The starting design is a helical minibinder of 67 residues, modelled against a trafficking protein particle complex subunit from a eukaryote.

Target sequence: MEKINAELFTLTYGSTVRQLLIDNEENVDAVNVQLDKMGYNIGIRLVDEFLAKSSGARCRDFKEAAEMIAKHGLKMFLGVTASVSNWNADNTECSLIMDDNPMVDFVELPEQYSNLSYCNMLCGVFRGALEMVNMRVECWYVRDLLRGDDVFEMRLKLLEVTAESYNDED

Starting design: ESLIERLLRILESDEEDEVKKFIKELRKEVKKYDDDEVGLFDFLLEDIEDNPDFLRTLAEQIERFRR

The binder's third helix lays Leu40, Phe41, Phe43 and Leu44 across a largely nonpolar surface that includes target Leu8, Phe9, Thr12, Ile42 and Phe77. Beside them, binder Glu46 and Asp47 form salt bridges with target Arg45. The fourth helix follows the target from Leu11 to Leu20.

Nothing here is measured: every structure is a prediction, and every effect on binding is a computational judgement of the predicted interface. Each mutant edits the best binder so far, the incumbent, and is compared with it.

F41A + T57I is predicted to diminish affinity. Binder Phe41 covered target Leu8, Phe9 and Thr12, while Thr57 hydrogen-bonded to target Gln19. The mutant cannot be placed reliably, so its contacts are unknown. Alanine may leave a hollow where the ring sat, but the two edits cannot be separated.

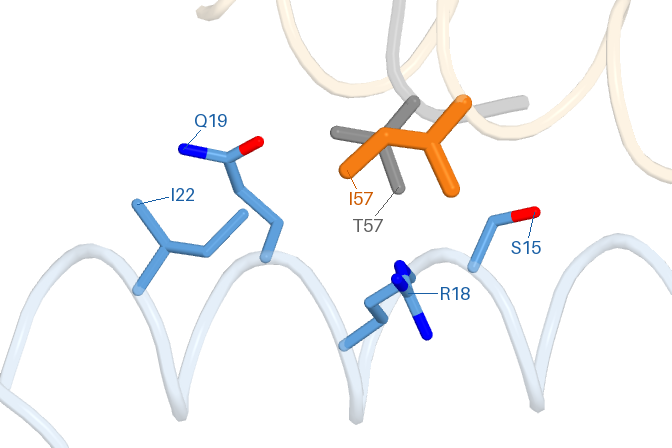
T57I near target Ser15, Arg18 and Gln19, with the old side chain gray, the new one orange and target residues blue. These views use one predicted model apiece and draw its polar contacts as dashes; the text counts only contacts that most of the models share.

Predicted binding under L44V + L58F is impaired. Binder Leu44 reached target Thr12, Tyr13, Thr16 and Met121, and Leu58 lay against target Leu11, Thr12 and Ser15. Again the placement is uncertain. Valine may be too short for the first site, or phenylalanine too bulky for the second.

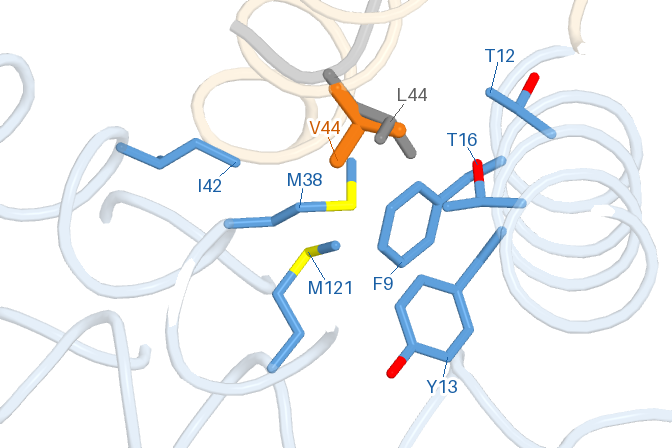
L44V among target Thr12, Tyr13, Thr16 and Met121.

Computed for F41E + L45Q + I48M: much weaker binding, with no dependable bound structure. Binder Leu45 and Ile48 only grazed the target. The likeliest cause is therefore the charge replacing Phe41, since a carboxylate is costly to bury against target Leu8 and Phe9.

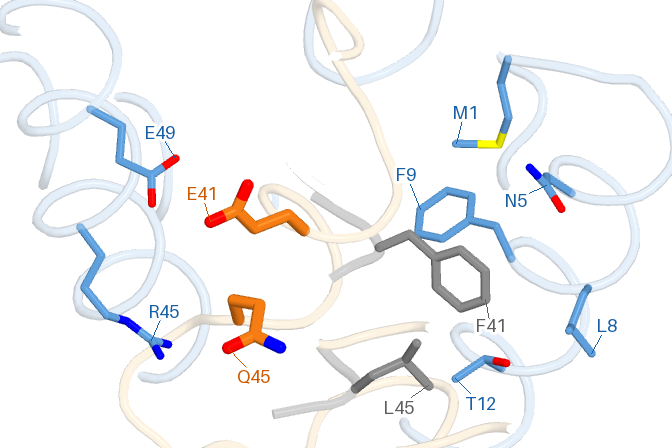
F41E and L45Q, laid onto the incumbent's pose, with target Leu8, Phe9 and Thr12.

G39L + I48Y + F54N seems to diminish affinity in the model, which finds no convincing fit. Binder Gly39 and Ile48 were peripheral, whereas Phe54 rested on target Thr16, Gln19 and Leu20. Asparagine may cover that patch poorly, though either larger side chain could also interfere.

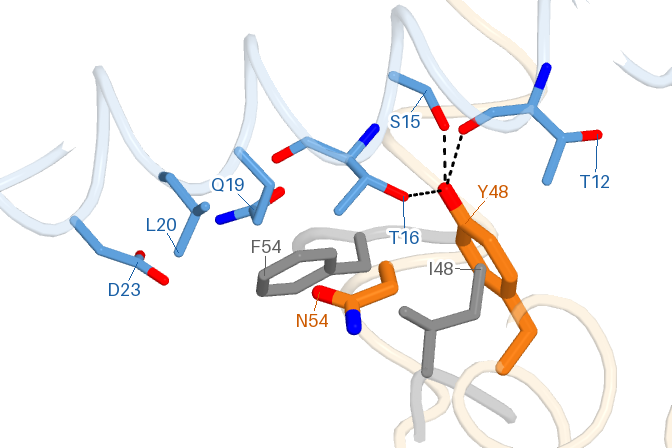
F54N and I48Y beside target Thr12, Thr16, Gln19 and Leu20.

Predicted binding under S2T + F54I is preserved. Binder position 2 has no lasting contact in either form. Ile54 keeps target Thr16 and Gln19 but gives up Leu20, suggesting that a smaller hydrophobic side chain suffices. The starting design remains the incumbent.

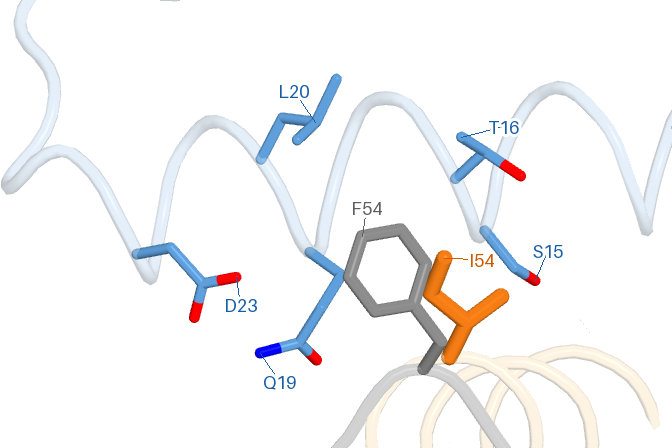
F54I beside target Thr16, Gln19 and Leu20.

Computed for D36G + F41Y: essentially unaltered binding. Binder Tyr41 retains the ring's contacts and adds a hydrogen bond to target Thr12, while Gly36 loses only faint contacts. The new bond may just repay the cost of taking a hydroxyl out of water. Neither edit is kept.

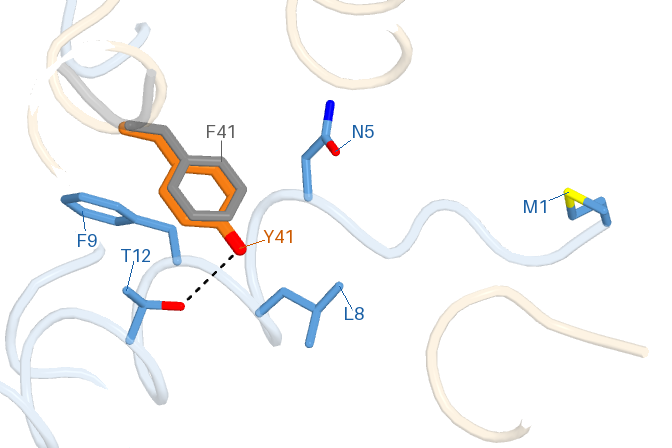
F41Y against target Leu8, Phe9 and Thr12.

Y33S + F54I is predicted to enhance affinity. Binder Tyr33 had no stable partner, but Ser33 hydrogen-bonds to target Asn5. In the adjacent binder loop, Val38 gains target Asn5 and Ala6, and Glu37 forms a backbone hydrogen bond with target Gly79. Ile54 behaves as it did in the neutral mutant, which points toward the serine. This mutant becomes the incumbent.

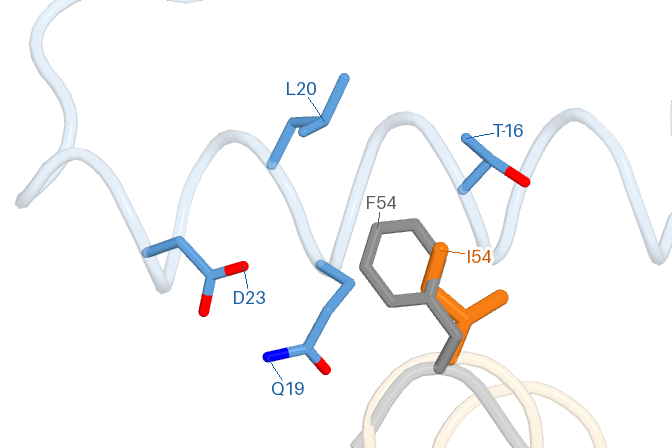
F54I with target Thr16 and Gln19.

Modelled binding under V38S + D53N is preserved. Binder Ser38 lets go of target Asn5, Ala6 and Phe9, while Asn53 removes a negative charge near target Asp23. A loss and a gain may cancel, or both may be minor. The incumbent stays.

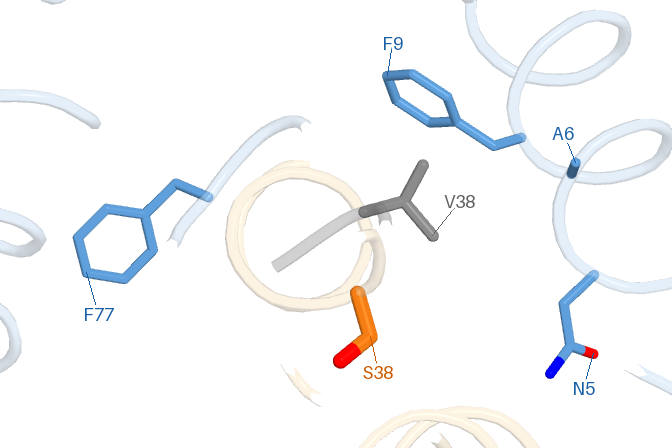
V38S near target Asn5, Ala6 and Phe9.

Computed for L40M + D53P: about the same binding, so neither edit is kept. Binder Met40 retains target Phe9 and the backbone hydrogen bond to target Phe77, and extends to target Leu78, Met121 and Val125. Pro53 also removes the charge near target Asp23. A longer reach evidently does not guarantee a gain.

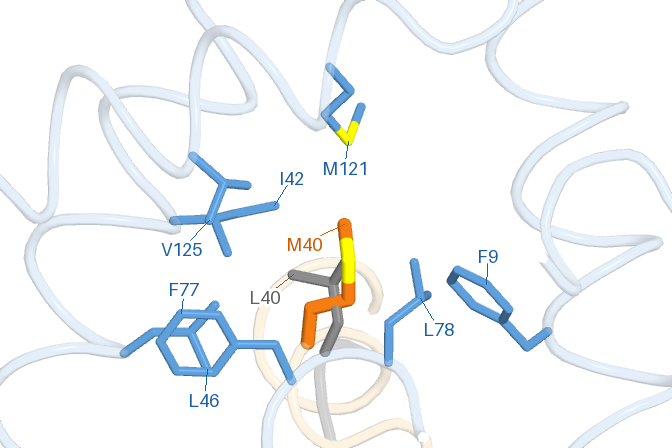
L40M among target Phe9, Phe77, Leu78, Met121 and Val125.

E37T + I54T + L58F is expected to diminish affinity. Binder Thr37 loses the backbone bond to target Gly79, Thr54 only brushes target Thr16 and Gln19, and Phe58 trades target Leu11 for Ser15. Binder Asp47 also loses its salt bridge to target Arg45. The loosening is too widespread to pin on one edit.

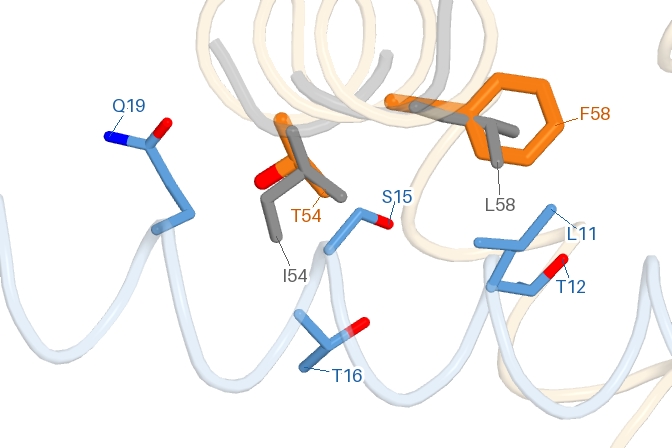
L58F and I54T along target Leu11, Thr12, Ser15, Thr16 and Gln19.

Predicted binding under I23H + E29F + G39L is greatly improved. Binder Leu39 supplies a side chain where glycine had none, meeting target Glu49 and Phe77. Phe29 rests on target Ile4, whereas the glutamate only skimmed target Asn5. His23 stays out of the interface. Added nonpolar burial at two sites plausibly explains the gain, though the shares are unknown. All three edits carry forward, including G39L, which appeared earlier in a weaker-ranked combination.

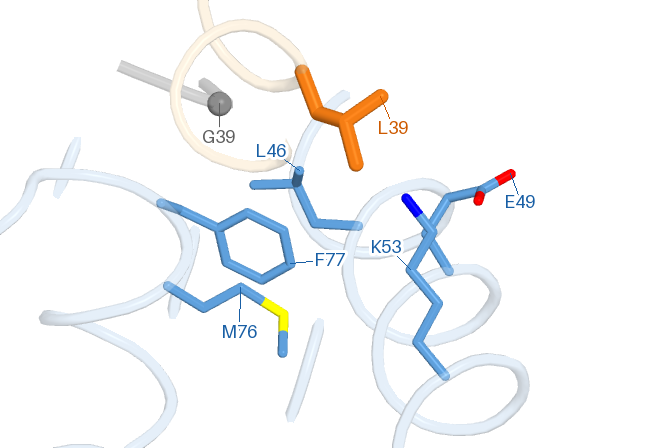
G39L beside target Leu46, Glu49, Met76 and Phe77.

Computed for E46D + I62V + R66W: tighter binding. Binder Arg66 had no consistent contact, but Trp66 spreads over target Ile4, Glu7, Leu8 and Leu11. Val62 retreats from target Leu8, perhaps making room, and Asp46 keeps the salt bridge to target Arg45. Binder Glu37 also gains a salt bridge with target Lys75. The broad indole on nonpolar surface is the likeliest contributor, and the whole set enters the incumbent.

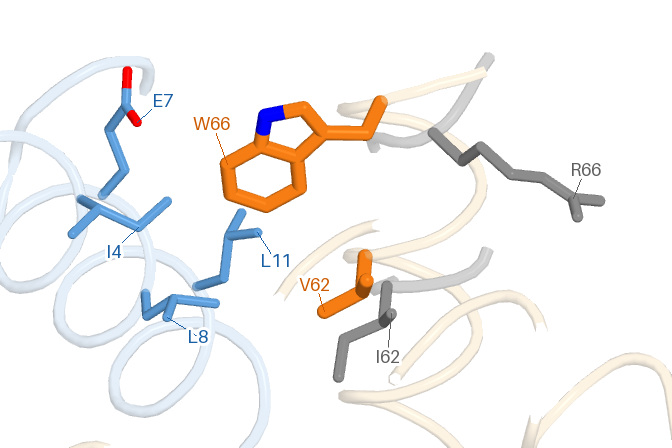
R66W and I62V against target Ile4, Glu7, Leu8 and Leu11.

E37I + D47E seems to diminish affinity sharply in the model. Binder Glu37 held target Lys75 by charge and the backbone of target Met1 by a hydrogen bond. Isoleucine can do neither and shifts to target Phe9 and Leu78, while binder Val38 loses contacts. Glu47 exchanges the salt bridge with target Arg45 for a hydrogen bond to target Asn41. Either loss could matter.

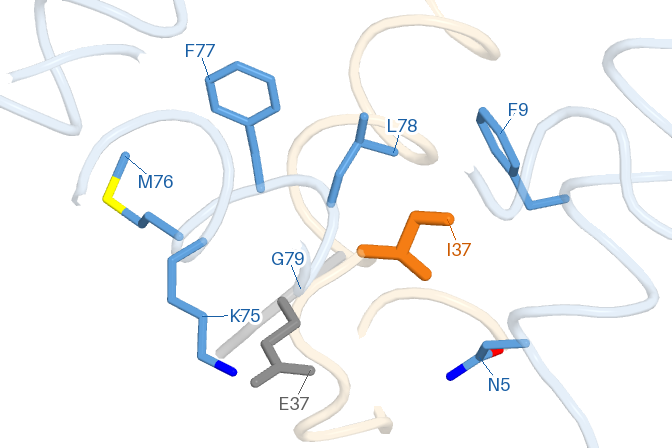
E37I near target Phe9, Lys75, Leu78 and Gly79.

Predicted binding under F43L + D47E is preserved, and the incumbent stands. Binder Leu43 still covers target Ile42, Arg45 and Leu46, and Glu47 makes the same exchange as before. That implicates E37I in the preceding drop. Yet binder Glu37 loses its salt bridge here too, so that bridge alone cannot be the explanation.

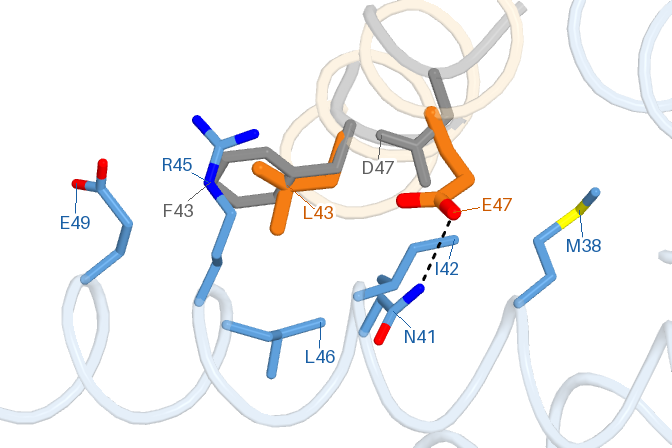
F43L and D47E with target Asn41, Ile42, Arg45 and Leu46.

Computed for D35S + T57I + F65K: no clear change in binding. Binder Ser35 sheds hydrogen bonds to target Glu2 and Asn5, along with a repulsion from that glutamate. Ile57 still touches target Gln19 without the hydrogen bond, and Lys65 largely leaves target Glu7, Leu11 and Phe106. These edge contacts appear negotiable, but nothing is kept.

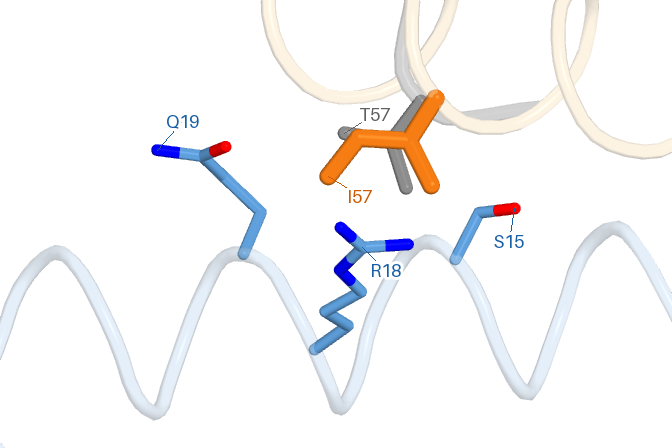
T57I beside target Ser15, Arg18 and Gln19.

E1M + D47E is predicted to leave affinity intact, so the incumbent holds. Binder position 1 remains off the interface, making this nearly a test of Glu47 alone. Its contacts with target Met38, Asn41 and Ile42 apparently make up for the lost salt bridge.

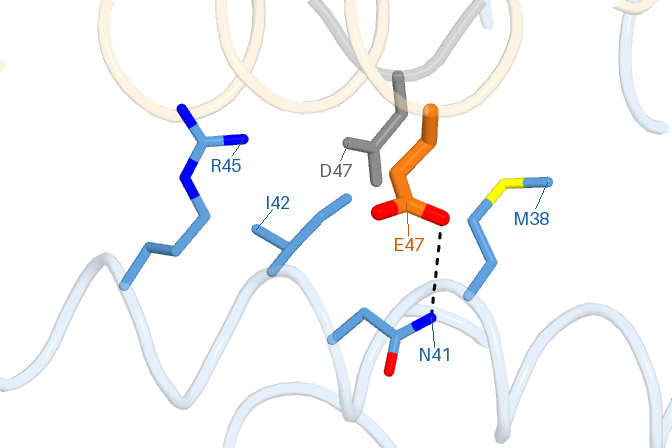
D47E among target Met38, Asn41, Ile42 and Arg45.

Modelled binding under D36S + T57I is impaired. Binder position 36 touches the target only lightly either way, Ile57 again forgoes the hydrogen bond to target Gln19, and binder Asp47 slips off target Ile42. Both D36G and T57I were tolerated in other combinations, and the contacts do not clearly explain this drop.

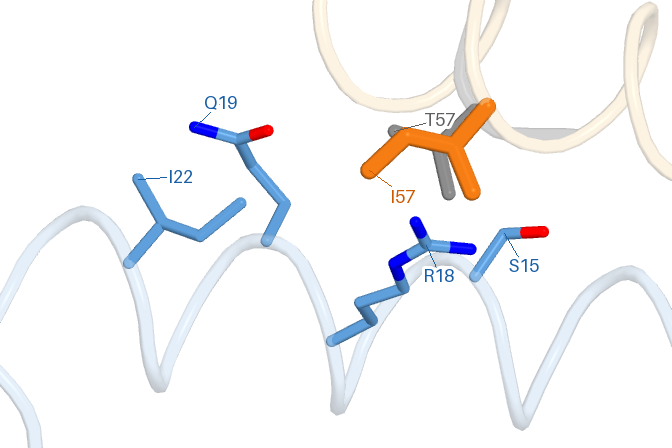
T57I with target Ser15, Arg18, Gln19 and Ile22.

The best design is thus the incumbent carrying I23H + E29F + Y33S + G39L + E46D + F54I + I62V + R66W. It has a confidently modelled interface and is predicted to bind far better than the start.

Final design: ESLIERLLRILESDEEDEVKKFHKELRKFVKKSDDDEVLLFDFLLDDIEDNPDILRTLAEQVERFWR

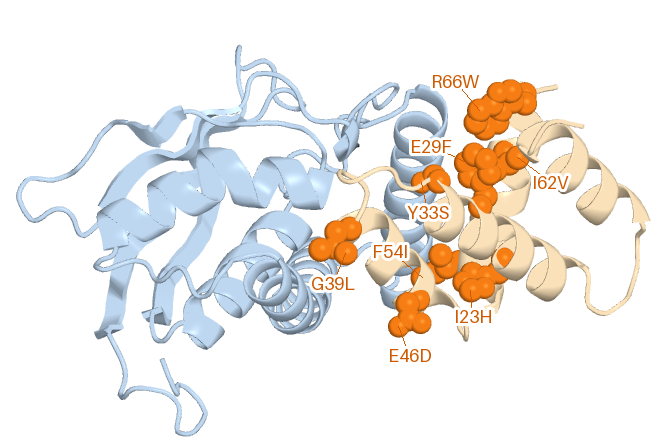
The final complex, with the target pale blue, the binder pale orange and side chains that differ from the start as orange spheres.

The predictions favor a hydrophobic core on the binder's third helix: an aromatic ring at 41, leucine or methionine at 40, phenylalanine or leucine at 43, and leucine at 44. They favor extending it with Leu39 toward target Phe77, and with Phe29 and Trp66 over the patch around target Ile4, although each arrived with other edits. On the binder's fourth helix, isoleucine or phenylalanine suits 54 and leucine suits 58.

Around that core, the predictions favor binder Glu37 near target Met1 and Lys75, and an acid at binder position 46 facing target Arg45, with either acid at 47. Binder Ser33 came with a gain, though its hydrogen bond does not persist in the final model. The edits to avoid, all seen only in combinations, are alanine or glutamate at binder position 41, valine at 44, small polar side chains at 54, phenylalanine at 58, and isoleucine or threonine at 37.